# Substitutions in a nanobody designed against a YlbF family regulator

The starting design is a 120-residue nanobody (VHH) modelled against the helices of a YlbF family regulator from Caldilineaceae. Structures and changes in binding alike are predictions rather than measurements. Residues are numbered sequentially along each chain, not by an antibody scheme.

Target: MTTGRQNDSRRALQLVMRHCAALQRWQLSRLYREDAHFREICRHYAICVDMQNKYARDSHTLEARRFQAQYEDLMKSLMAEVLAMVVSTETGGNSDGAQGHSRHG

Starting design: QVKLQQSGGGLVQPGGSLRLSCAASESIASALSMGWYRQAPGNQRELVATIYSSGAIFYADSVKGRFTISRDNAKNTVYLQMNNLEPGDTAVYYCNLFIRRGGGYVYEYWGQGTQVTVSS

In silico complex, binder last:
């Protein structure tokens, strides 16, 4: 029985975490529990990974290669948003950390 | 609280087009993301398209090339242009908005839903 509740939820967070430093993992786990937007980003990131893999297998057409490139660009954008959220959490110094995310940058 | 008022939708034949609108009661310029989801009877709500504050746009694979999301900050409105509609696009469509408020909290708001029916 998994501790992540749902396979998609656990997988989505793990895919994002692969691109982050180990010291950020507790922050990402906290964001996943507390920040609905972060959960959305993780879900979309996982879909992009799946679509990039799909189009890589079927990359015989110009359209497929264009879609693969578009998903790659979106993955970079989503990761930049993740990193900004992590930095905002570290630097915000929010006094009510039980509920809080830091101010965003 | 932000209100999201949806409009558009209706009945259309396969191959037809519809444009959905979602007007916010306050500025969307600071939104983290805005998007469209849909839910057919008996199914979970599924993502259709999202536009992020960076300008990045995500589309579900099933609608890519047929649907276009856009936003008009002056009208505080996000749109979904749906072309070449198929019976499988039949669903209630919902817009949503993520916005970060004071204290760093993220809030999610949903529109009321709009029925789209594609039937021959």
């Amino acid at each position: 029985m998994t501790t992540g509740r749902q396979n998609d939820s656990r997988r989505a967070l793990q895919l994002v975490m692969r691109h982050c430093a180990a010291l950020q993992r507790w922050q990402l786990s906290r964001l996943y529990r507390e920040d609905a937007h972060f959960r959305e980003i993780c879900r979309h990131y996982a879909i992009c990974v799946d679509m990039q893999n799909k189009y890589a297998r079927d990359s015989h057409t110009l359209e497929a290669r264009r879609f693969q490139a578009q998903y790659e660009d979106l993955m970079k954008s989503l990761m930049a948003e993740v990193l900004a959220m992590v930095v905002s959490t570290e630097t915000g110094g929010n006094s009510d950390g039980a509920q809080g995310h830091s101010r965003h940058g | 609280q932000v209100k999201l008022q949806q409009s558009g939708g209706g009945l259309v034949q396969p191959g037809g087009s519809l444009r959905l609108s979602c007007a916010a009661s306050e500025s969307i310029a600071s939104a983290l993301s805005m998007g469209w989801y849909r839910q057919a009877p008996g199914n979970q709500r599924e993502l259709v398209a999202t536009i992020y504050s960076s300008g990045a746009i995500f589309y579900a694979d099933s609608v890519k090339g047929r649907f276009t999301i856009s936003r008009d900050n002056a009208k505080n409105t996000v749109y979904l242009q749906m072309n070449n509609l198929e019976p499988g696009d039949t669903a209630v469509y919902y817009c949503n908005l993520f916005i970060r408020r004071g204290g760093g909290y993220v809030y999610e708001y949903w529109g009321q839903g709009t029925q789209v029916t594609v039937s021959s």

The binder's CDR1 and CDR3 meet target residues D35, A36, H37 and E40. CDR2 lies further along, with Y52 hydrogen-bonding to target H44 and F58 covering a largely nonpolar patch. In the framework, D61 forms a salt bridge with target K54, and K64 hydrogen-bonds to target Q70. Each mutant is made from the baseline, the best design so far, and compared with it.

## The CDR3 loop and its neighbours

In L32→I/R100→N/E108→D, the original leucine rests on target H37, the arginine forms a salt bridge with target D35, and the glutamate grazes target A36. The modelled complex appears less stable than the baseline. No reliable pose emerges, so new contacts cannot be described, though the lost charge pair may contribute.

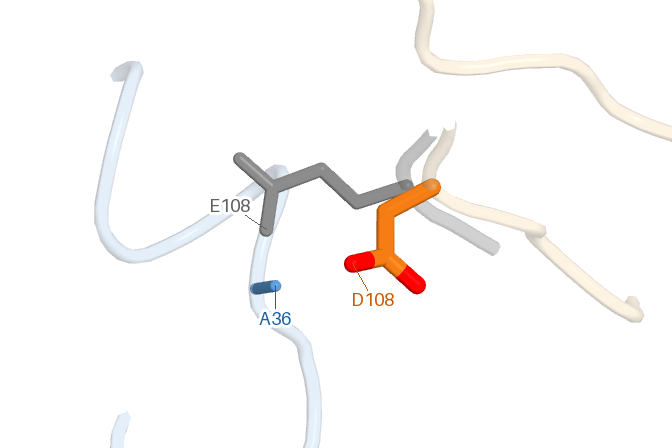
E108→D near target A36, with the old side chain gray, the new one orange and target residues blue. In every panel, a dashed line is a polar contact in that particular model; the text goes by what most predictions agree on, which may be fewer bonds.

F58→A/V106→I replaces a ring lying on target I47, C48 and L74 and a valine touching target D35. The pair is predicted to loosen the binder's hold. The pose is uncertain, but alanine would plausibly leave much of the nonpolar patch uncovered.

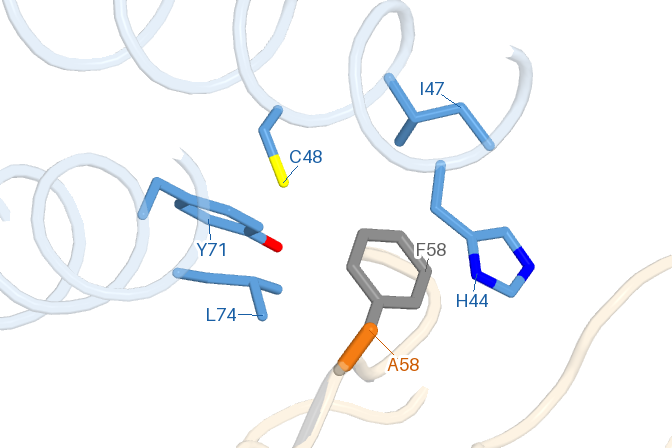
F58→A beside target H44, I47, C48, Y71 and L74.

I57→M/F98→D/Y105→H alters an isoleucine that skims target L74, a phenylalanine against target A36, H37 and E40, and a tyrosine on target Q99 and G100. In the computational screen, binding weakens and no dependable pose is found. One possible cause is that aspartate replaces a packed ring with a negative charge beside target E40.

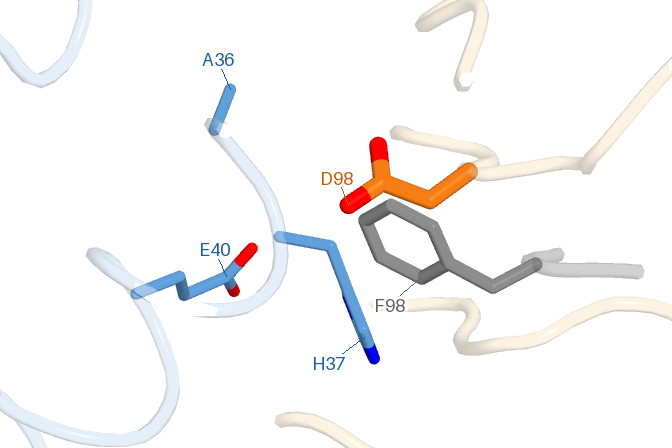
F98→D beside target A36, H37 and E40.

F58→W/R100→S/Y105→R enlarges the ring on the nonpolar patch, removes the salt bridge to target D35 and replaces the tyrosine at target Q99 and G100. Relative to the baseline, the predicted association is weaker. Tryptophan may be too bulky here, although without a trustworthy pose this is conjecture.

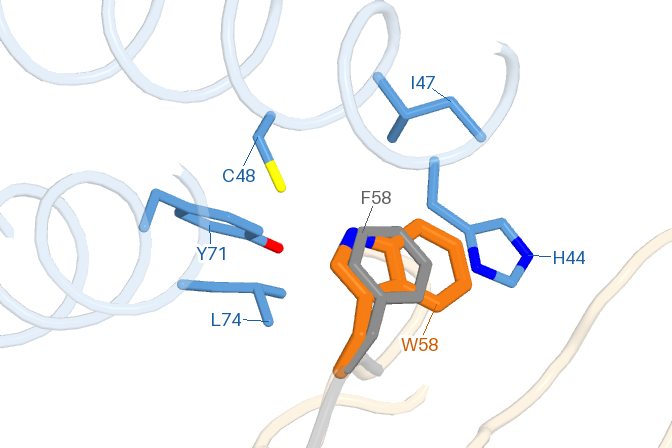
F58→W among target H44, I47, C48, Y71 and L74.

R100→V/Y105→D changes the same CDR3 arginine and tyrosine while leaving F58 in place. Per the model, it probably impairs recognition of the target. The binder's placement is unresolved, but exchanging a positive charge for a negative one could disfavor a loop lying near target D35.

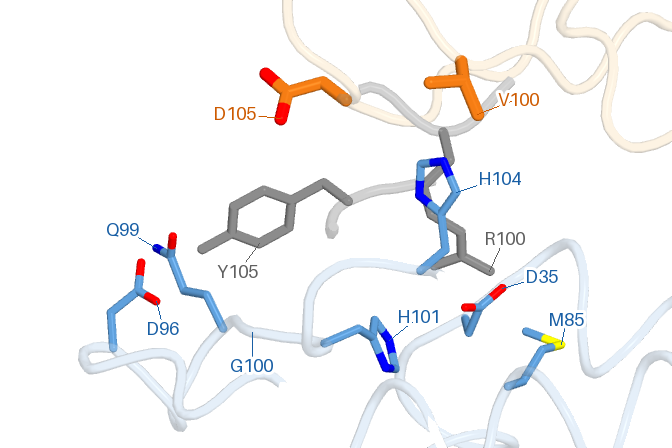
R100→V/Y105→D near target D35, Q99 and G100.

S54→P/F98→L/R100→Y replaces a CDR2 serine with no steady target contact, the ring at target A36, H37 and E40, and the arginine paired with target D35. The complex appears less stable in the prediction and has no well-defined pose. Backbone restriction by proline, reduced packing and the missing charge are all possible causes.

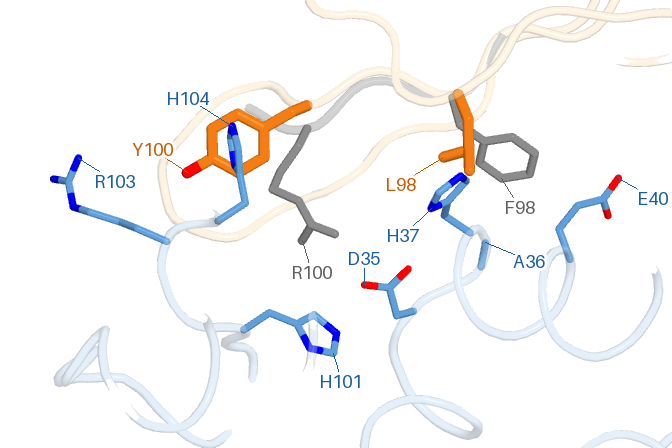
F98→L/R100→Y near target D35, A36, H37 and E40.

## CDR2 and the surface around target H44

S33→Q/F58→L changes a CDR1 serine that only brushes target H37 and the phenylalanine on target I47, C48 and L74. The predicted hold is tighter, and this mutant becomes the baseline. Q33 packs and hydrogen-bonds with target H37, while L58 keeps the ring's partners and adds target H44 and Y71. In the framework, Y37 gains a hydrogen bond to target H44, and L47 reaches target I47. Leucine may fit between the helices better than a flat ring, but the glutamine could equally account for the gain.

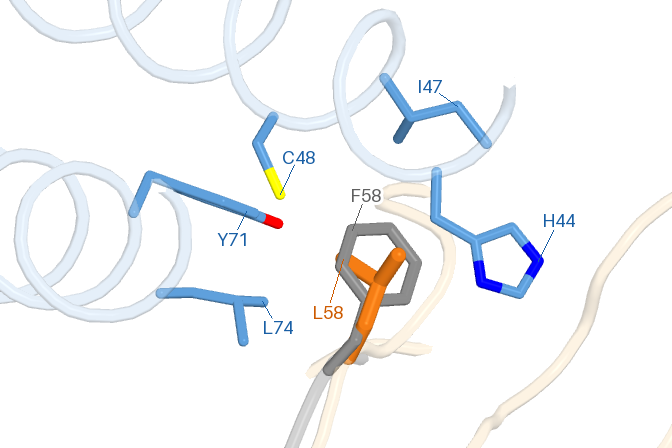
F58→L among target H44, I47, C48, Y71 and L74.

Y52→D/A56→T/Y105→F replaces a tyrosine that hydrogen-bonds to target H44 and lies against it and target I41, L74 and L78. A56 only grazes target L74, and Y105 now has no steady partner. The screen predicts much weaker binding, with no reliable pose. Aspartate at 52 is the likeliest cause, since it puts a short, charged group against nonpolar side chains.

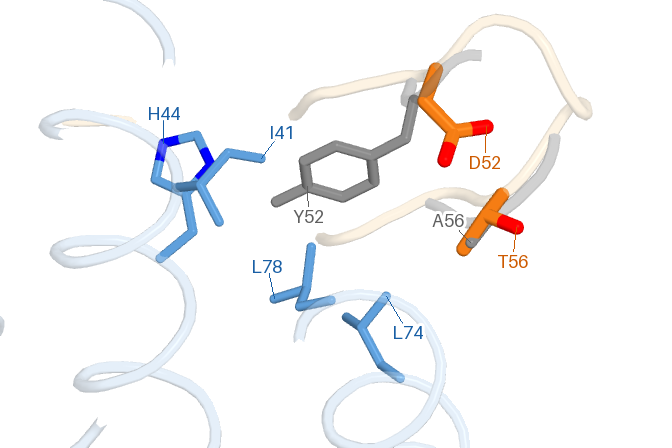
Y52→D/A56→T beside target I41, H44, L74 and L78.

L58→I/Y105→L/E108→M alters the leucine on the nonpolar patch, the unengaged tyrosine and a glutamate at the fringe of target A36 and G100. The computed association is far weaker than the baseline's, and the pose is indeterminate. Isoleucine branches closer to the backbone than leucine and may fit poorly, though the CDR3 substitutions could also be responsible.

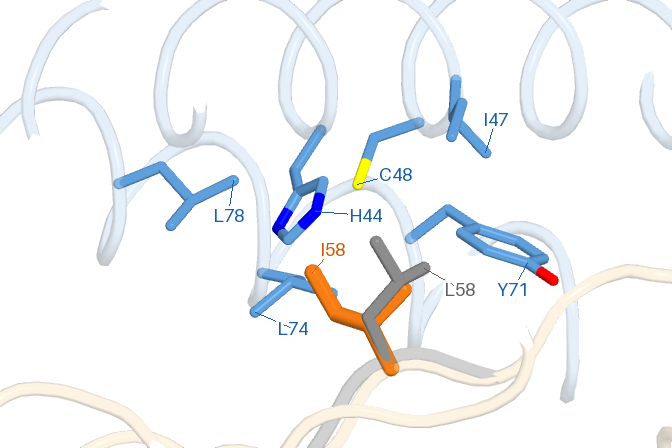
L58→I among target H44, I47, C48, Y71, L74 and L78.

In T50→L/I57→M/Y107→W, the threonine sits against target H44, while the isoleucine and tyrosine merely skim target L74 and G100, respectively. Per the model, recognition is probably severely impaired. No firm pose is available, but a larger residue at 50 could crowd target H44, which several binder side chains already surround.

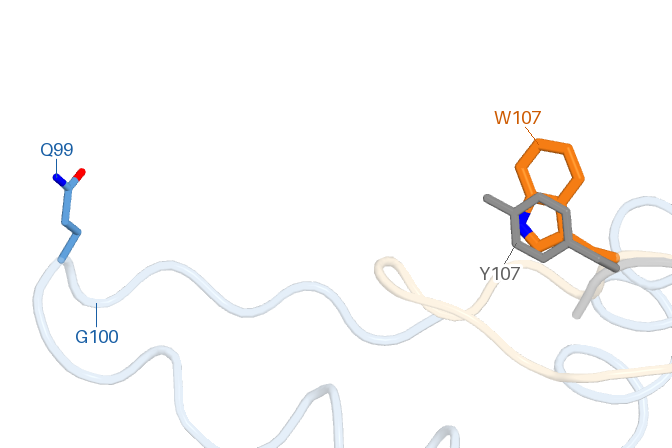
Y107→W near target Q99 and G100.

T50→K/F98→N/V106→N replaces that same threonine, the ring on target A36, H37 and E40, and a valine now only loosely touching target D35, H37 and G100. The modelled complex appears far less stable and lacks a dependable pose. Crowding by lysine and loss of the ring's packing are both plausible explanations.

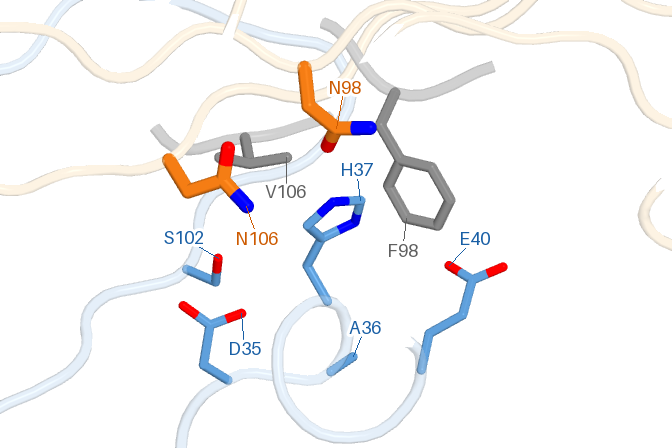
F98→N/V106→N near target D35, A36, H37 and E40.

## Target H37 and the surrounding helices

L32→A/V106→N/Y107→K shortens the leucine on target H37, again replaces the loosely placed valine, and changes the tyrosine grazing target G100. The predicted hold tightens, and all three substitutions enter the baseline. The pose shifts, with N106 packing and hydrogen-bonding against target H37. A32 barely reaches that histidine, K107 has no steady partner, and binder L47 leaves target I47. An amide seems to suit this polar edge, perhaps helped by the room alanine leaves. V106→N also occurs in the preceding mutant, so its value must be judged together with the accompanying changes.

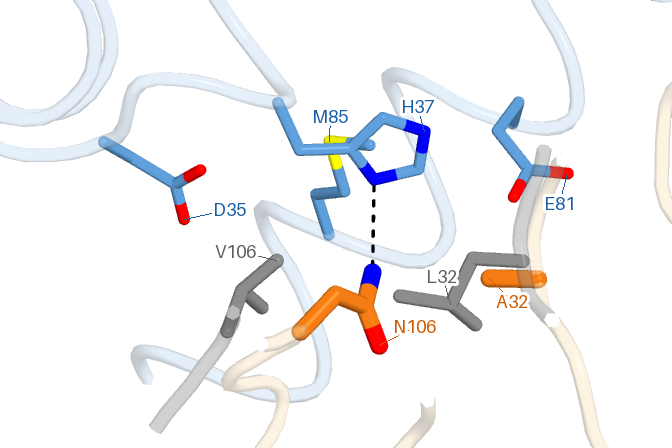
L32→A/V106→N with target D35, H37, E81 and M85.

Q33→S/F98→H/G103→N reverts the glutamine bonded to target H37, replaces the ring now lying on target A36 and H37, and changes a glycine with no steady contact. Binding is predicted to strengthen, making this the new baseline. In a shifted pose, S33 and H98 both hydrogen-bond to target E40, and H98 packs on target A36, H37 and E40. N103 finds no regular partner. Binder A32 and Y52 settle on target H37 and L47 returns to target I47, while Y37 loses target E40 and Y52 loses target I41. Histidine probably suits 98 because it retains a flat ring while offering a donor to the glutamate.

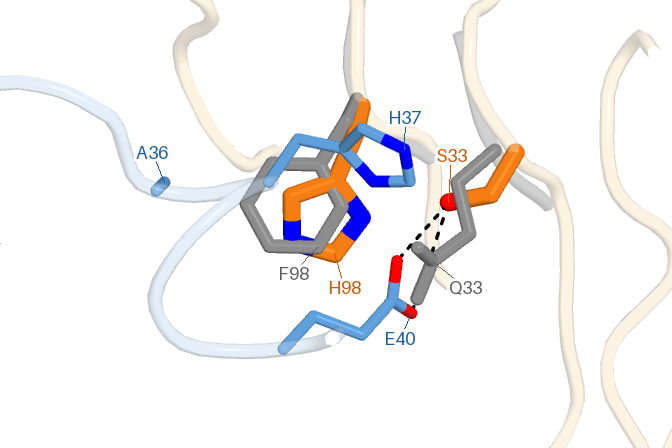
Q33→S/F98→H beside target A36, H37 and E40.

H98→S/R100→S/Y105→R removes that histidine and an arginine that now only brushes target S88. It also replaces Y105, which in this pose hydrogen-bonds to target R30 and lies on target L31, E34 and D35. The computed association is much weaker than the baseline's. The pose moves, leaving S98 barely at target H37 and neither S100 nor R105 in steady contact. Binder S33 loses its bond to target E40, and L47 and N106 lose packing on target I47 and D35, respectively. Removing both rings probably deprives CDR3 of its main support.

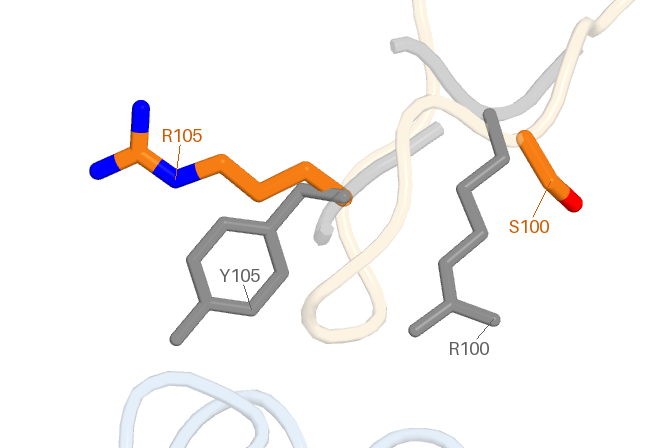
R100→S/Y105→R, with no target residue near enough to be drawn.

L58→N/G104→N changes the leucine on target H44, C48 and L74 and a glycine skimming target D35. Per the model, recognition is probably greatly impaired, and no reliable pose remains. Asparagine is close to leucine in size, but its amide would be costly to bury on this patch. Losing glycine may also strain CDR3.

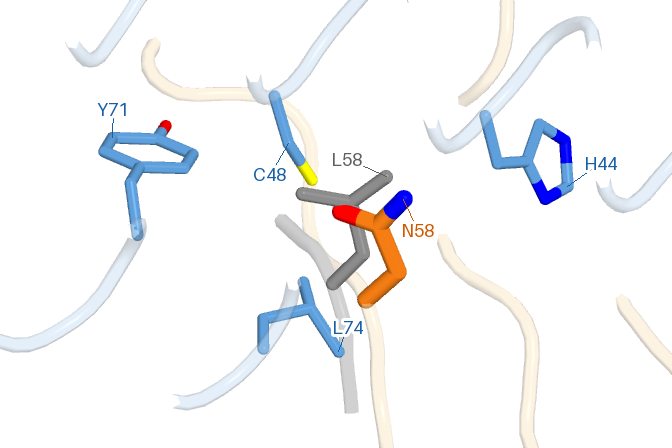
L58→N among target H44, C48, Y71 and L74.

A32→L/G104→T restores the original leucine in place of the alanine on target H37 and replaces the glycine near target D35. The modelled complex appears less stable than the baseline. L32 still touches target H37, but binder Y52 no longer does. T104 has no steady contact, and E108 gains packing on target A36. Leucine may compete with Y52 for the histidine, or threonine may restrict the loop.

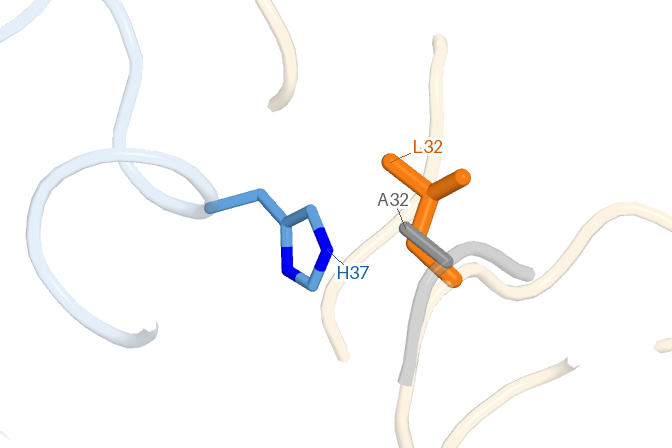
A32→L beside target H37.

## What the target asks of a binder

The best design carries L32→A/F58→L/F98→H/G103→N/V106→N/Y107→K, with serine restored at 33. It is predicted to bind far better than the starting design, and its modelled interface is well defined.

Final design: QVKLQQSGGGLVQPGGSLRLSCAASESIASAASMGWYRQAPGNQRELVATIYSSGAILYADSVKGRFTISRDNAKNTVYLQMNNLEPGDTAVYYCNLHIRRGNGYNKEYWGQGTQVTVSS

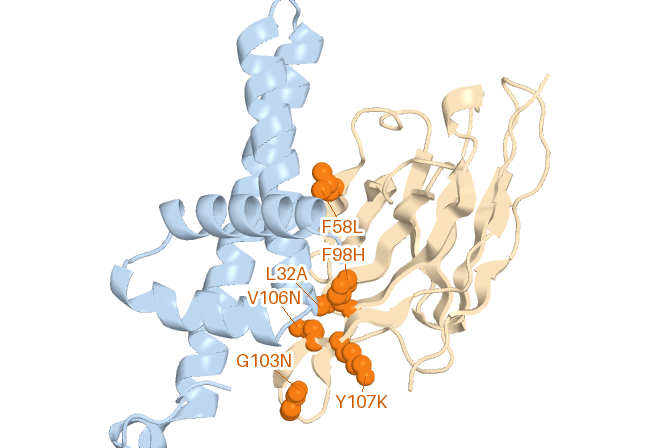
The final complex, with the target pale blue, the binder pale orange and side chains that differ from the start as orange spheres.

No substitution is tested alone, so the preferences at individual positions are inferences. At the target's polar edge, the predictions favor hydrogen-bonding groups that also pack. Binder S33 and H98 engage target E40, and Y105 reaches target R30 while covering target L31, E34 and D35. N106 bonds to target D35 and, backbone to backbone, to target A36. A small residue at 32 appears to leave room around target H37.

Around target H44, the predictions favor a compact threonine at 50 and a tyrosine at 52 that bonds to the histidine and covers target L78. Leucine at 58 suits target C48 and L74. The framework, never varied here, also carries the interface: Y37 and L47 meet target H44, D61 pairs with target K54 and Y55, and K64 bonds to target Q70.

The predictions disfavor mutants with larger residues at 50, aspartate at 52, or alanine, tryptophan, isoleucine or asparagine at 58. They also disfavor those that remove the ring at 98 or replace Y105 or G104. Every mutant lacking R100 fares worse too, although its salt bridge is absent from the final model, so the contacts do not establish why it might matter there.